The target was a GIY-YIG domain-containing protein from Cyanophyceae.

Target sequence: MSHRGICLQSVPFERFAFRFTPEVVRILIPNDLVGVYLLFDQGEAVYVGRSDNCLRTRLANHPFVGQASYFTYEICHSRLRAFYLEAYWFHRLQEFAPQRLLNSIHPAKPANCSQTCPFCNSKNSKALKVAFSTLGILDKPFNF

Starting minibinder sequence: MRRARFIYEVEENGVTIELFYNEGPFDPSFPSFLIAIRPPPRSRREFLEAIRLLARRNPEVRRDLSRLLRFLERFARR

Here is the predicted structure of the unmutated complex.
């Protein structure tokens, strides 16, 4: 499946979560891929993150191994897409269940990136989805 | 507060595969399916076979699991 700009409809992301262990991470995620992940506690998303270099390494060595029970991930073709997805989910989780969100700081933009988070002024989930949909035509992904 | 959990459980050759399914409306903060395999699979092949077994035993989620399988196959090493 190829990416189509900024699309949230990727399998397994949002549909499947897997037991969060380093072994499962290494089985599912190839090396050297950029991507976004969610961590779950008892089926509820409580943490979002990304890796601009190797998603596999980020998850396999994650501080929440042994605490979060499940994870899901999406492989991204660019660091900017990963940043936008991470930021989208950060704001989404902050709106939905701020008391459950384990993230304490806003996602940082990628190195040498002039783009800032487009979601900071969105007040609810509907506005977030509109902002996210609009971005698909305004952005140029990083190339490697 | 919601809480609707439906467990699909399959056992074959000493391997237990659990699929937890949320029966309520999909919440963007919750996945539809949580997958655990006991004992943990030792390889991607074992993982994929577990998912195939779940799909065979659970026709109502077969379409979703087939999509997952195609995704996982795309990133498989040769």
């Amino acid at each position: 499946m190829s990416h189509r700009g900024i699309c949230l409809q990727s399998v397994p992301f949002e549909r499947f979560a897997f037991r969060f262990t380093p072994e499962v991470v290494r089985i599912l995620i190839p090396n050297d891929l950029v991507g976004v992940y969610l961590l779950f506690d008892q089926g509820e998303a409580v943490y979002v993150g990304r890796s601009d270099n190797c998603l596999r390494t980020r998850l396999a060595n994650h501080p929440f191994v042994g605490q979060a029970s499940y994870f899901t991930y999406e492989i991204c073709h660019s660091r900017l897409r990963a940043f936008y997805l991470e930021a989208y989910w950060f704001h989404r989780l902050q709106e939905f269940a701020p008391q459950r969100l384990l993230n304490s700081i806003h996602p940082a933009k990628p190195a040498n990136c002039s783009q800032t988070c487009p979601f900071c002024n969105s007040k609810n989930s509907k506005a977030l989805k509109v902002a996210f949909s609009t971005l698909g035509i305004l952005d140029k992904p990083f190339n490697f | 507060m919601r809480r609707a959990r439906f467990i699909y459980e399959v056992e074959e050759n000493g391997v237990t595969i659990e699929l937890f399914y949320n029966e309520g409306p999909f919440d963007p903060s919750f996945p539809s399916f949580l997958i655990a395999i006991r004992p943990p699979p030792r390889s991607r092949r074992e993982f994929l076979e577990a998912i195939r077994l779940l799909a065979r035993r659970n026709p109502e989620v077969r379409r979703d699991l087939s999509r997952l399988l195609r995704f996982l196959e795309r990133f498989a090493r040769r």

All structures and mutation effects described here were predicted by computation, not measured.

Grafting R67F onto the starting design, which served as the first baseline, left its predicted grip on the target about the same. Arg67, in the binder's second helix, had sat close to the like charge of target Arg15. Phenylalanine removed that pairing but only grazed target Ser10 and Val11, suggesting that the repulsion had cost little or that the ring offered little in return. The mutation was not kept.

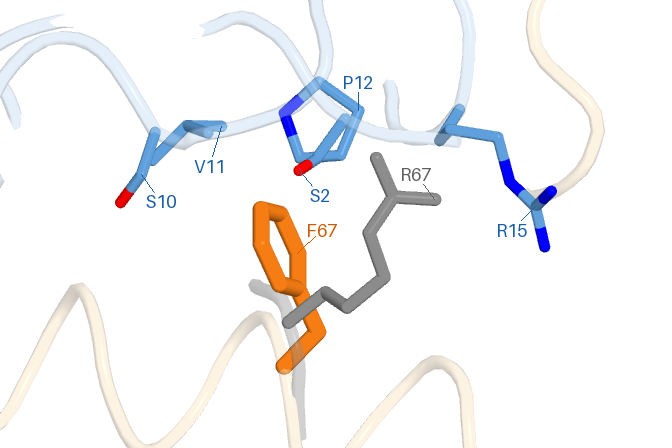
R67F near target Ser10, Val11 and Arg15, with the old side chain gray, the new one orange and target residues blue. The close-ups each come from a single predicted structure, whose polar contacts are dashed; a bond that most other predictions lack is treated as absent in the text.

The F26L/L34T/I35M variant was predicted to associate less readily than the baseline and was dropped. In the binder's third strand, Ile35 had packed against target Phe16 and Phe18 and made backbone hydrogen bonds to Ala17 and Arg19. Met35 kept the packing but lost the bond to Arg19 as the binder shifted. Thr34 still met target Tyr70 and added Ala17, while loop residue Leu26 reached target Phe96. Weaker strand pairing may explain the loss, though no single mutation could be blamed.

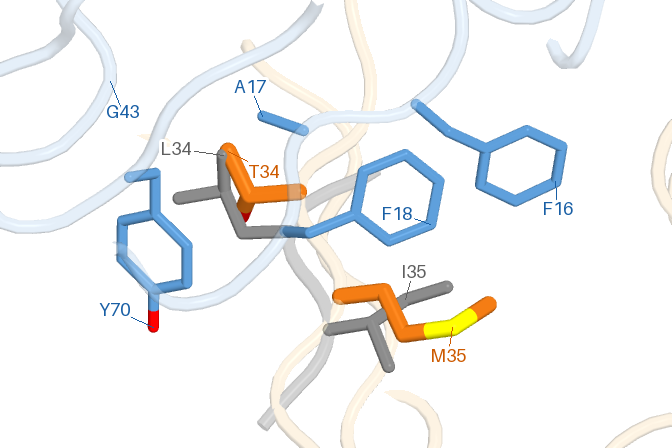
I35M and L34T with target Phe16, Ala17, Phe18 and Tyr70.

For R5K/P28F, modelled binding was on a par with the baseline, which stayed in place. Lys5 gave up the arginine's marginal contact with target Gln42. In a binder loop, Phe28 packed against target Trp89 and Arg92, where proline had made no steady contact. Binder Pro41 meanwhile lost target Ile27, so the new aromatic packing may have been offset.

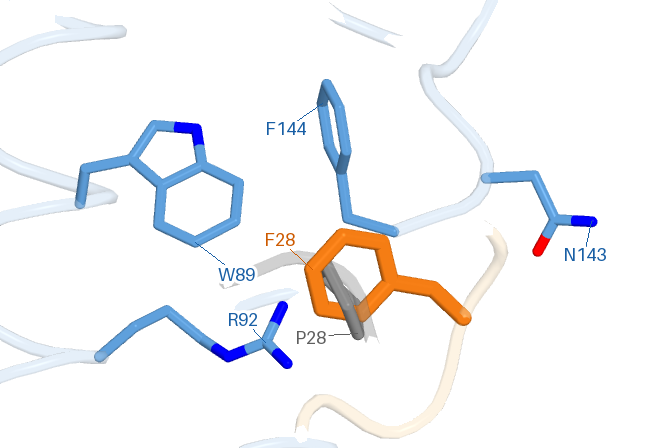
P28F with target Trp89 and Arg92, the old binder laid onto the new pose.

Adding I35Q/R42F/R44M greatly loosened the predicted grip, and the design was discarded. No reliable binding arrangement emerged, so its contacts could not be read. Binder Arg42 and Arg44 had only brushed target Ile27, whereas Ile35 had lain against target Phe16 and Phe18. A polar amide in that hydrophobic site was the likeliest problem, although it was not tested alone.

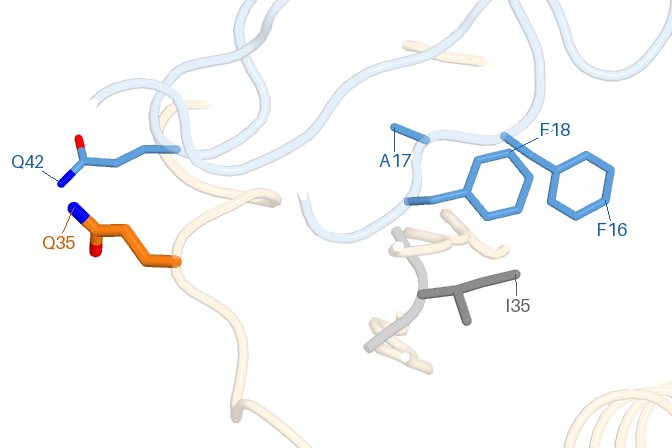
I35Q with target Phe16, Ala17 and Phe18, the variant laid onto the earlier design's pose.

The L34I variant was expected to associate about as readily as the baseline and was not adopted. Isoleucine packed against target Tyr70 just as leucine had. The binder shifted, bringing its Pro40 against target Glu23, without a clear benefit. This strand position appeared to accept either branched hydrophobic side chain.

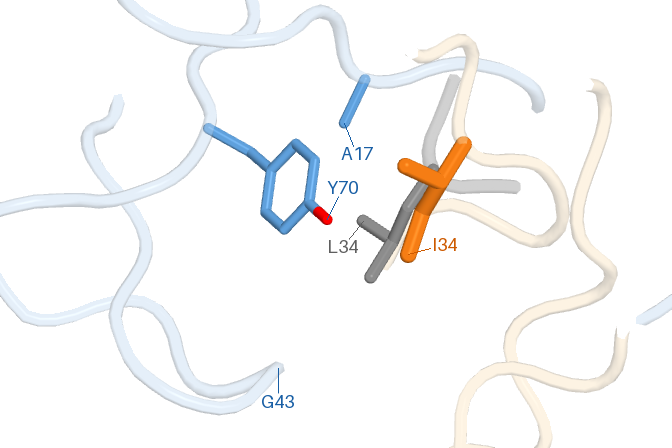
L34I with target Ala17, Gly43 and Tyr70.

With I35K, computed binding fell far below the baseline, and the mutation was rejected. The complex could no longer be placed with confidence, this time after a single change. Lysine would bring a charge to target Phe16 and Phe18, right beside the backbone hydrogen bonds joining the two proteins. The cost of shielding that charge from water probably explains the loss.

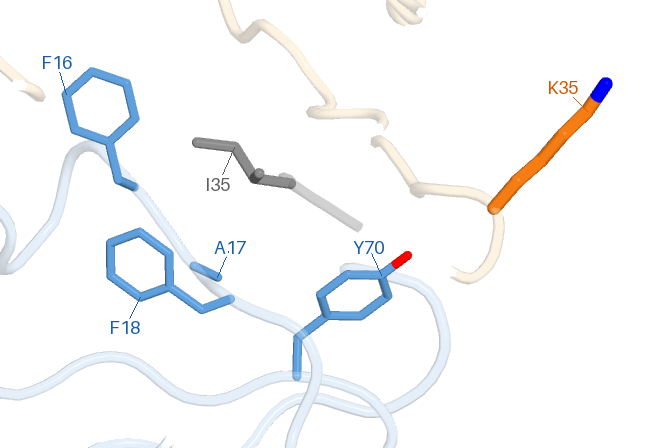
I35K with target Phe16, Ala17 and Phe18, the variant laid onto the earlier design's pose.

Introducing F26A/F33Y improved the predicted grip, and this design became the baseline. Neither residue at loop position 26 made steady target contact. In the third strand, Tyr33 preserved the backbone bonds to target Arg15 and Ala17 and the packing on Phe16, and added packing on Arg15. As the pose shifted, binder Leu68 and Phe71 met target Phe13, Phe71 left Val11, and binder Arg78 hydrogen-bonded to the backbone of target Phe144. Tyrosine suits a site that is partly aromatic and partly polar, but either mutation could have driven the gain.

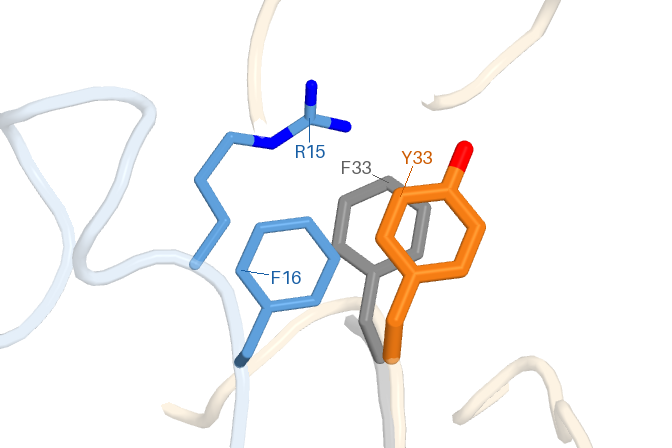
F33Y with target Arg15 and Phe16.

The I35L/F47E variant was predicted to associate far less readily than the new baseline and was abandoned. It yielded no trustworthy pose. Phe47, in the binder's first helix, had packed against target Phe18, Ile27 and Leu28, a hydrophobic patch poorly suited to glutamate. Leucine at 35 kept the nonpolar character but changed the branching next to target Phe16 and Phe18. The charge seemed the stronger suspect, but the two effects were not separated.

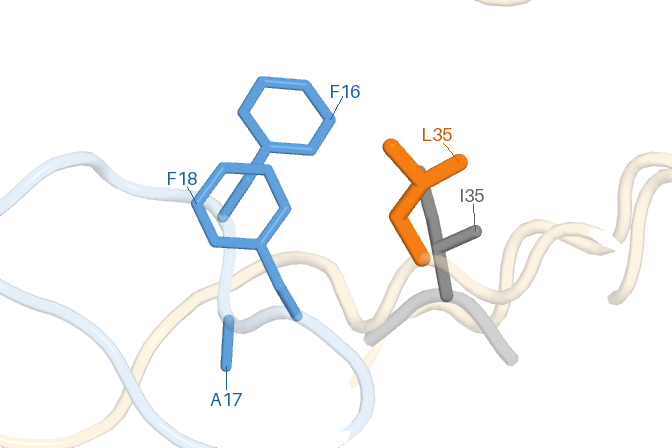
I35L with target Phe16, Ala17 and Phe18.

Modelled binding of R74N/F75M roughly matched the baseline, so neither mutation was carried forward. Near the end of the second helix, Phe75 had packed against target Pro30 and Phe144, while Met75 only skimmed Ile27 and Leu28. Asn74 lost the arginine's faint contact with Phe144. Binder Leu72 and Arg78 also lost contacts, while Ala26 gained target Phe96. The helix end seemed able to give up some packing at little net cost.

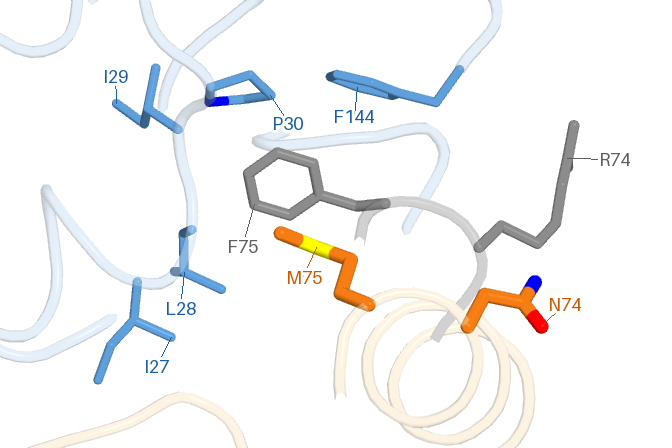
F75M and R74N with target Ile27, Leu28, Pro30 and Phe144.

Placing L34E on the baseline loosened its predicted grip, and the mutation was dropped. Glutamate still lay against target Tyr70, but the binder shifted. Its Asn22 left target Gly43, and Ser29 and Phe30 left target Trp89, although Pro28 picked up that tryptophan. Since isoleucine had been tolerated here, a carboxylate was probably a poorer partner for this surface than a hydrocarbon side chain.

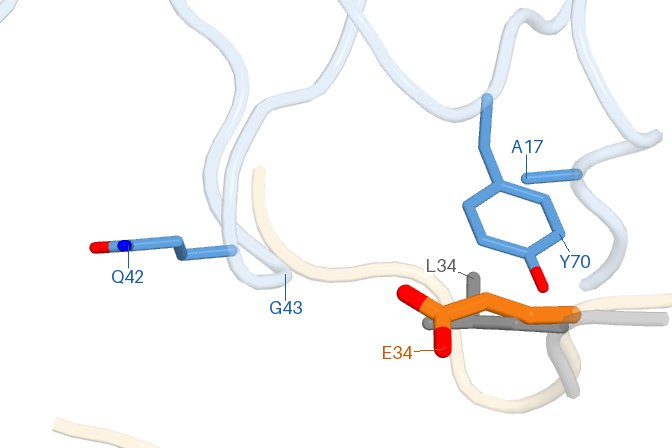
L34E with target Ala17, Gln42, Gly43 and Tyr70.

The R74L/R78Q variant was expected to associate about as well as the baseline, which was retained. Binder Arg78 had packed against target Phe144 and hydrogen-bonded to its backbone, and Arg74 had just touched it. Neither replacement made steady contact, while binder Ala36 gained packing on target Arg19. These links between the two chain ends therefore appeared dispensable.

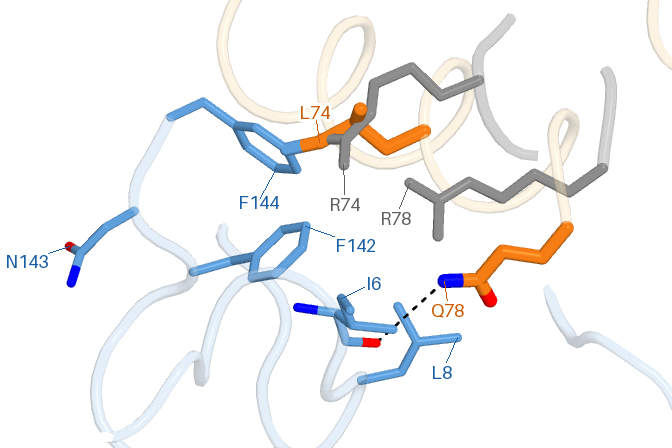
R78Q and R74L with target Phe142, Asn143 and Phe144.

For G24Q, the computed result was a gain in binding, making this design the baseline. Gly24 had made no steady target contact, and glutamine only brushed target Glu44, too little to explain the gain directly. The surrounding binder loop did change: Ala26 and Phe30 packed against target Phe96, and Asp27 took over from Ser29 on target Trp89. Binder Arg78 lost its hydrogen bond. Replacing a flexible glycine may have favored a loop shape that fitted these aromatic residues.

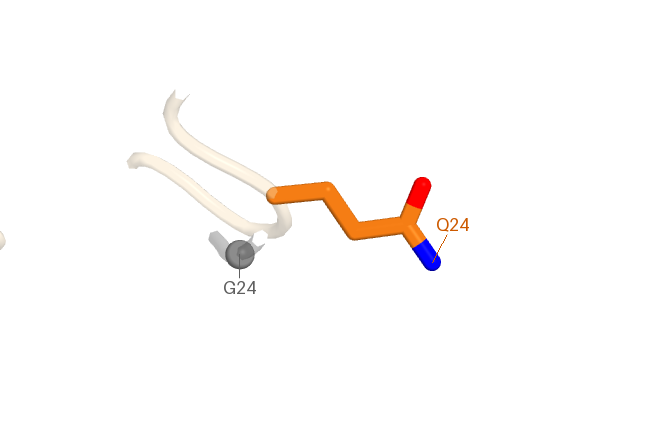
G24Q, with no target residue close enough to be drawn.

Grafting L34I/L68F/R74E onto that baseline sharply weakened its predicted hold, and the design was set aside. Leu68, in the second helix, had packed against target Phe13 and Phe18. The larger Phe68 kept Phe18 but exchanged Phe13 for Pro12 and Leu28. Ile34 kept target Tyr70 but lost Gln42, and Glu74 made no steady contact. Earlier designs had tolerated L34I and other changes at 74, so bulk at 68 was a plausible cause, though the new negative charge could also have mattered.

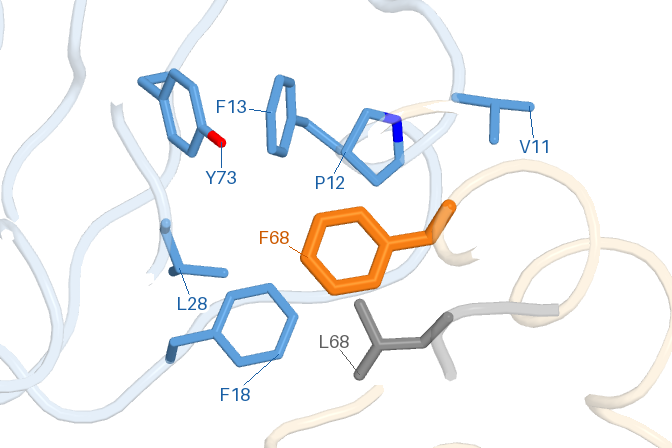
L68F with target Pro12, Phe13, Phe18 and Leu28.

The A26K/I51V/L65F variant was predicted to associate much less readily than the baseline and was not kept. Lys26 stayed on target Phe96 and formed a salt bridge with Glu44, in place of alanine's backbone hydrogen bond. However, binder Asp27 left target Trp89 and Phe30 left Phe96. Val51 lost a slight contact with target Phe18, and Phe65 packed against Phe16 as leucine had. Loop rearrangement or crowding at 65 may have outweighed the salt bridge.

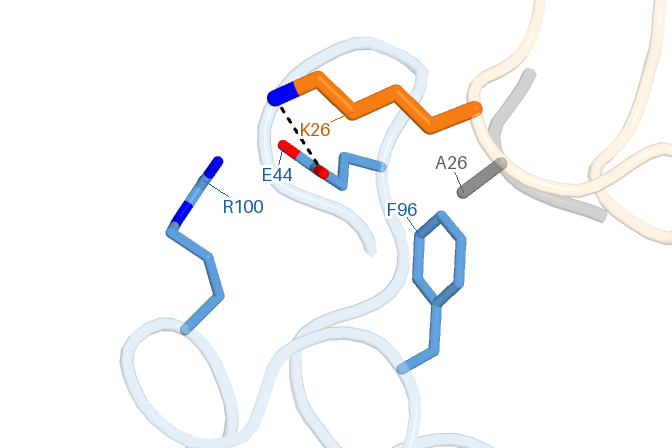
A26K with target Glu44, Phe96 and Arg100.

With S29V/F75W, modelled binding suffered a large loss, leaving the baseline unchanged. Trp75 kept phenylalanine's packing on target Pro30 and also packed against Ile27 and hydrogen-bonded to its backbone. Val29 lost serine's light contact with target Trp89, while binder Ala26 and Asp27 came away from Phe96 and Trp89. Either mutation might have unsettled the fit, and the extra contacts at 75 did not compensate.

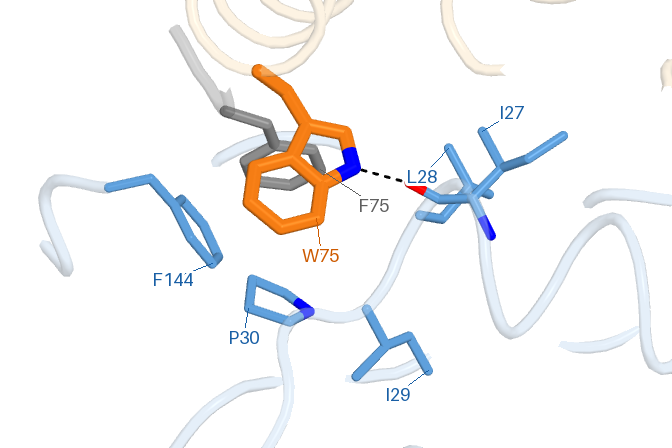
F75W with target Ile27, Leu28 and Pro30.

Adding F30R/Y33F/I35V greatly reduced the predicted grip, and the design was rejected. Binder Phe30 had nestled among target Phe40, Ala45, Trp89 and Phe96. Arginine abandoned that hydrophobic cluster, lying against Glu44 and near the like charge of target Arg100. Phe33 kept the contacts tyrosine had in the baseline, while the shorter Val35 retained its backbone bonds and target Phe18 but lost Phe16. Lost hydrophobic packing at both 30 and 35 probably contributed.

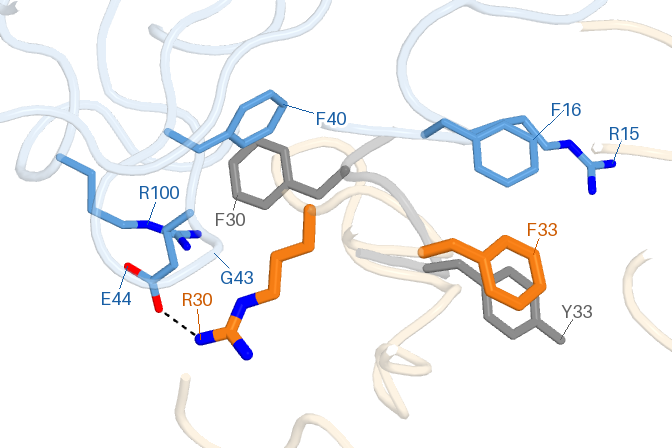
F30R and Y33F with target Arg15, Phe16, Phe40, Glu44 and Arg100, the old binder laid onto the new pose.

The S43P/R67Y variant was expected to associate far less readily than the baseline and was discarded. Pro43 lost serine's marginal contact with target Ile27, and Tyr67 packed against target Val11 instead of Pro12. Farther away, binder Asn22 lost its hold on target Gly43 and Asp27 left Trp89. An aromatic residue at 67 had been tolerated earlier, so proline may have distorted the approach to the first helix, but the local contacts did not explain so large a loss.

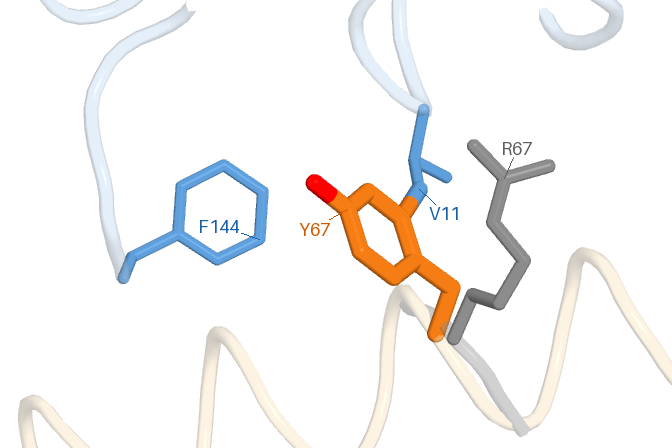
R67Y with target Val11 and Phe144, the old binder laid onto the new pose.

For E9R/A36S/F75Y, computed binding improved on the baseline, and all three mutations were carried forward. Tyr75 kept target Pro30 and added Phe144, while Ser36 packed against target Arg19 as alanine had. Position 9, in the binder's first strand, made no steady target contact before or after. Binder Ser29 also gained target Trp89, and Arg38 gained Arg19. The broader packing at 75 may have helped, but no design isolated it.

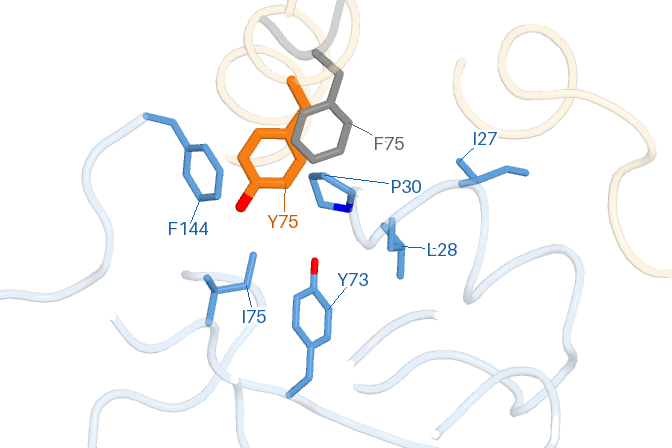
F75Y with target Ile27, Leu28, Pro30 and Phe144.

Introducing R38E left the predicted grip essentially unchanged, and the mutation was not adopted. Arg38, in the third strand, had packed against target Arg19. Although glutamate offered the opposite charge, it made no steady contact. Binder Ser36 also lost Arg19, while Asp64 gained packing on target Arg15. Reversing a charge beside a target arginine was not enough to create a salt bridge.

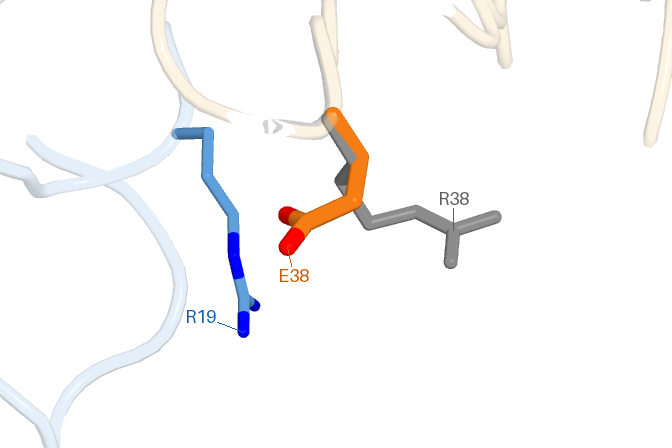
R38E with target Arg19.

The best design overall carried E9R/G24Q/F26A/F33Y/A36S/F75Y. It was predicted to bind far better than the starting design, with a confidently modelled interface.

Final minibinder sequence: MRRARFIYRVEENGVTIELFYNEQPADPSFPSYLISIRPPPRSRREFLEAIRLLARRNPEVRRDLSRLLRFLERYARR

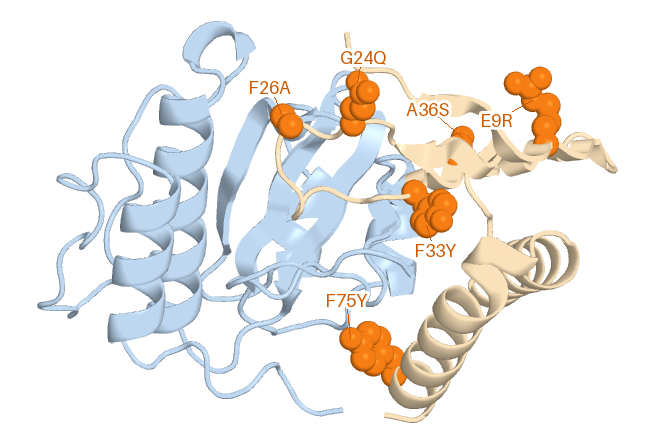
The whole final complex, with the target pale blue, the binder pale orange and side chains that differ from the start as orange spheres.

Taken together, the predictions favored a binder strand paired with the target's backbone at Arg15, Ala17 and Arg19, surrounded by hydrophobic packing. Binder Ile35, against target Phe16 and Phe18, was best left alone, as every design that replaced it fared worse. Position 34 suited leucine or isoleucine against target Tyr70, and position 33 held an aromatic ring against Phe16, with tyrosine arriving in one of the improved designs. From the helices, the favored designs kept Phe47 on target Phe18, Ile27 and Leu28, and leucines at 65 and 68 on Phe16 and Phe18.

In the binder loop, the predictions favored glutamine over glycine at 24, and the best design retained Phe30 against target Phe40, Ala45 and Trp89. It also had a small alanine at 26 against target Phe96, and tyrosine at 75 against target Pro30 and Phe144, though both came with other mutations. Binder positions 38, 74 and 78 looked more permissive.

The clearest things to avoid were lysine at 35 and glutamate at 34, each unfavorable on its own. Combined mutations also cautioned against charge at 30 or 47, extra bulk at 65 or 68, and proline at 43. New contacts at the edges brought no predicted benefit in designs that lost packing in the loop or pairing along the strand.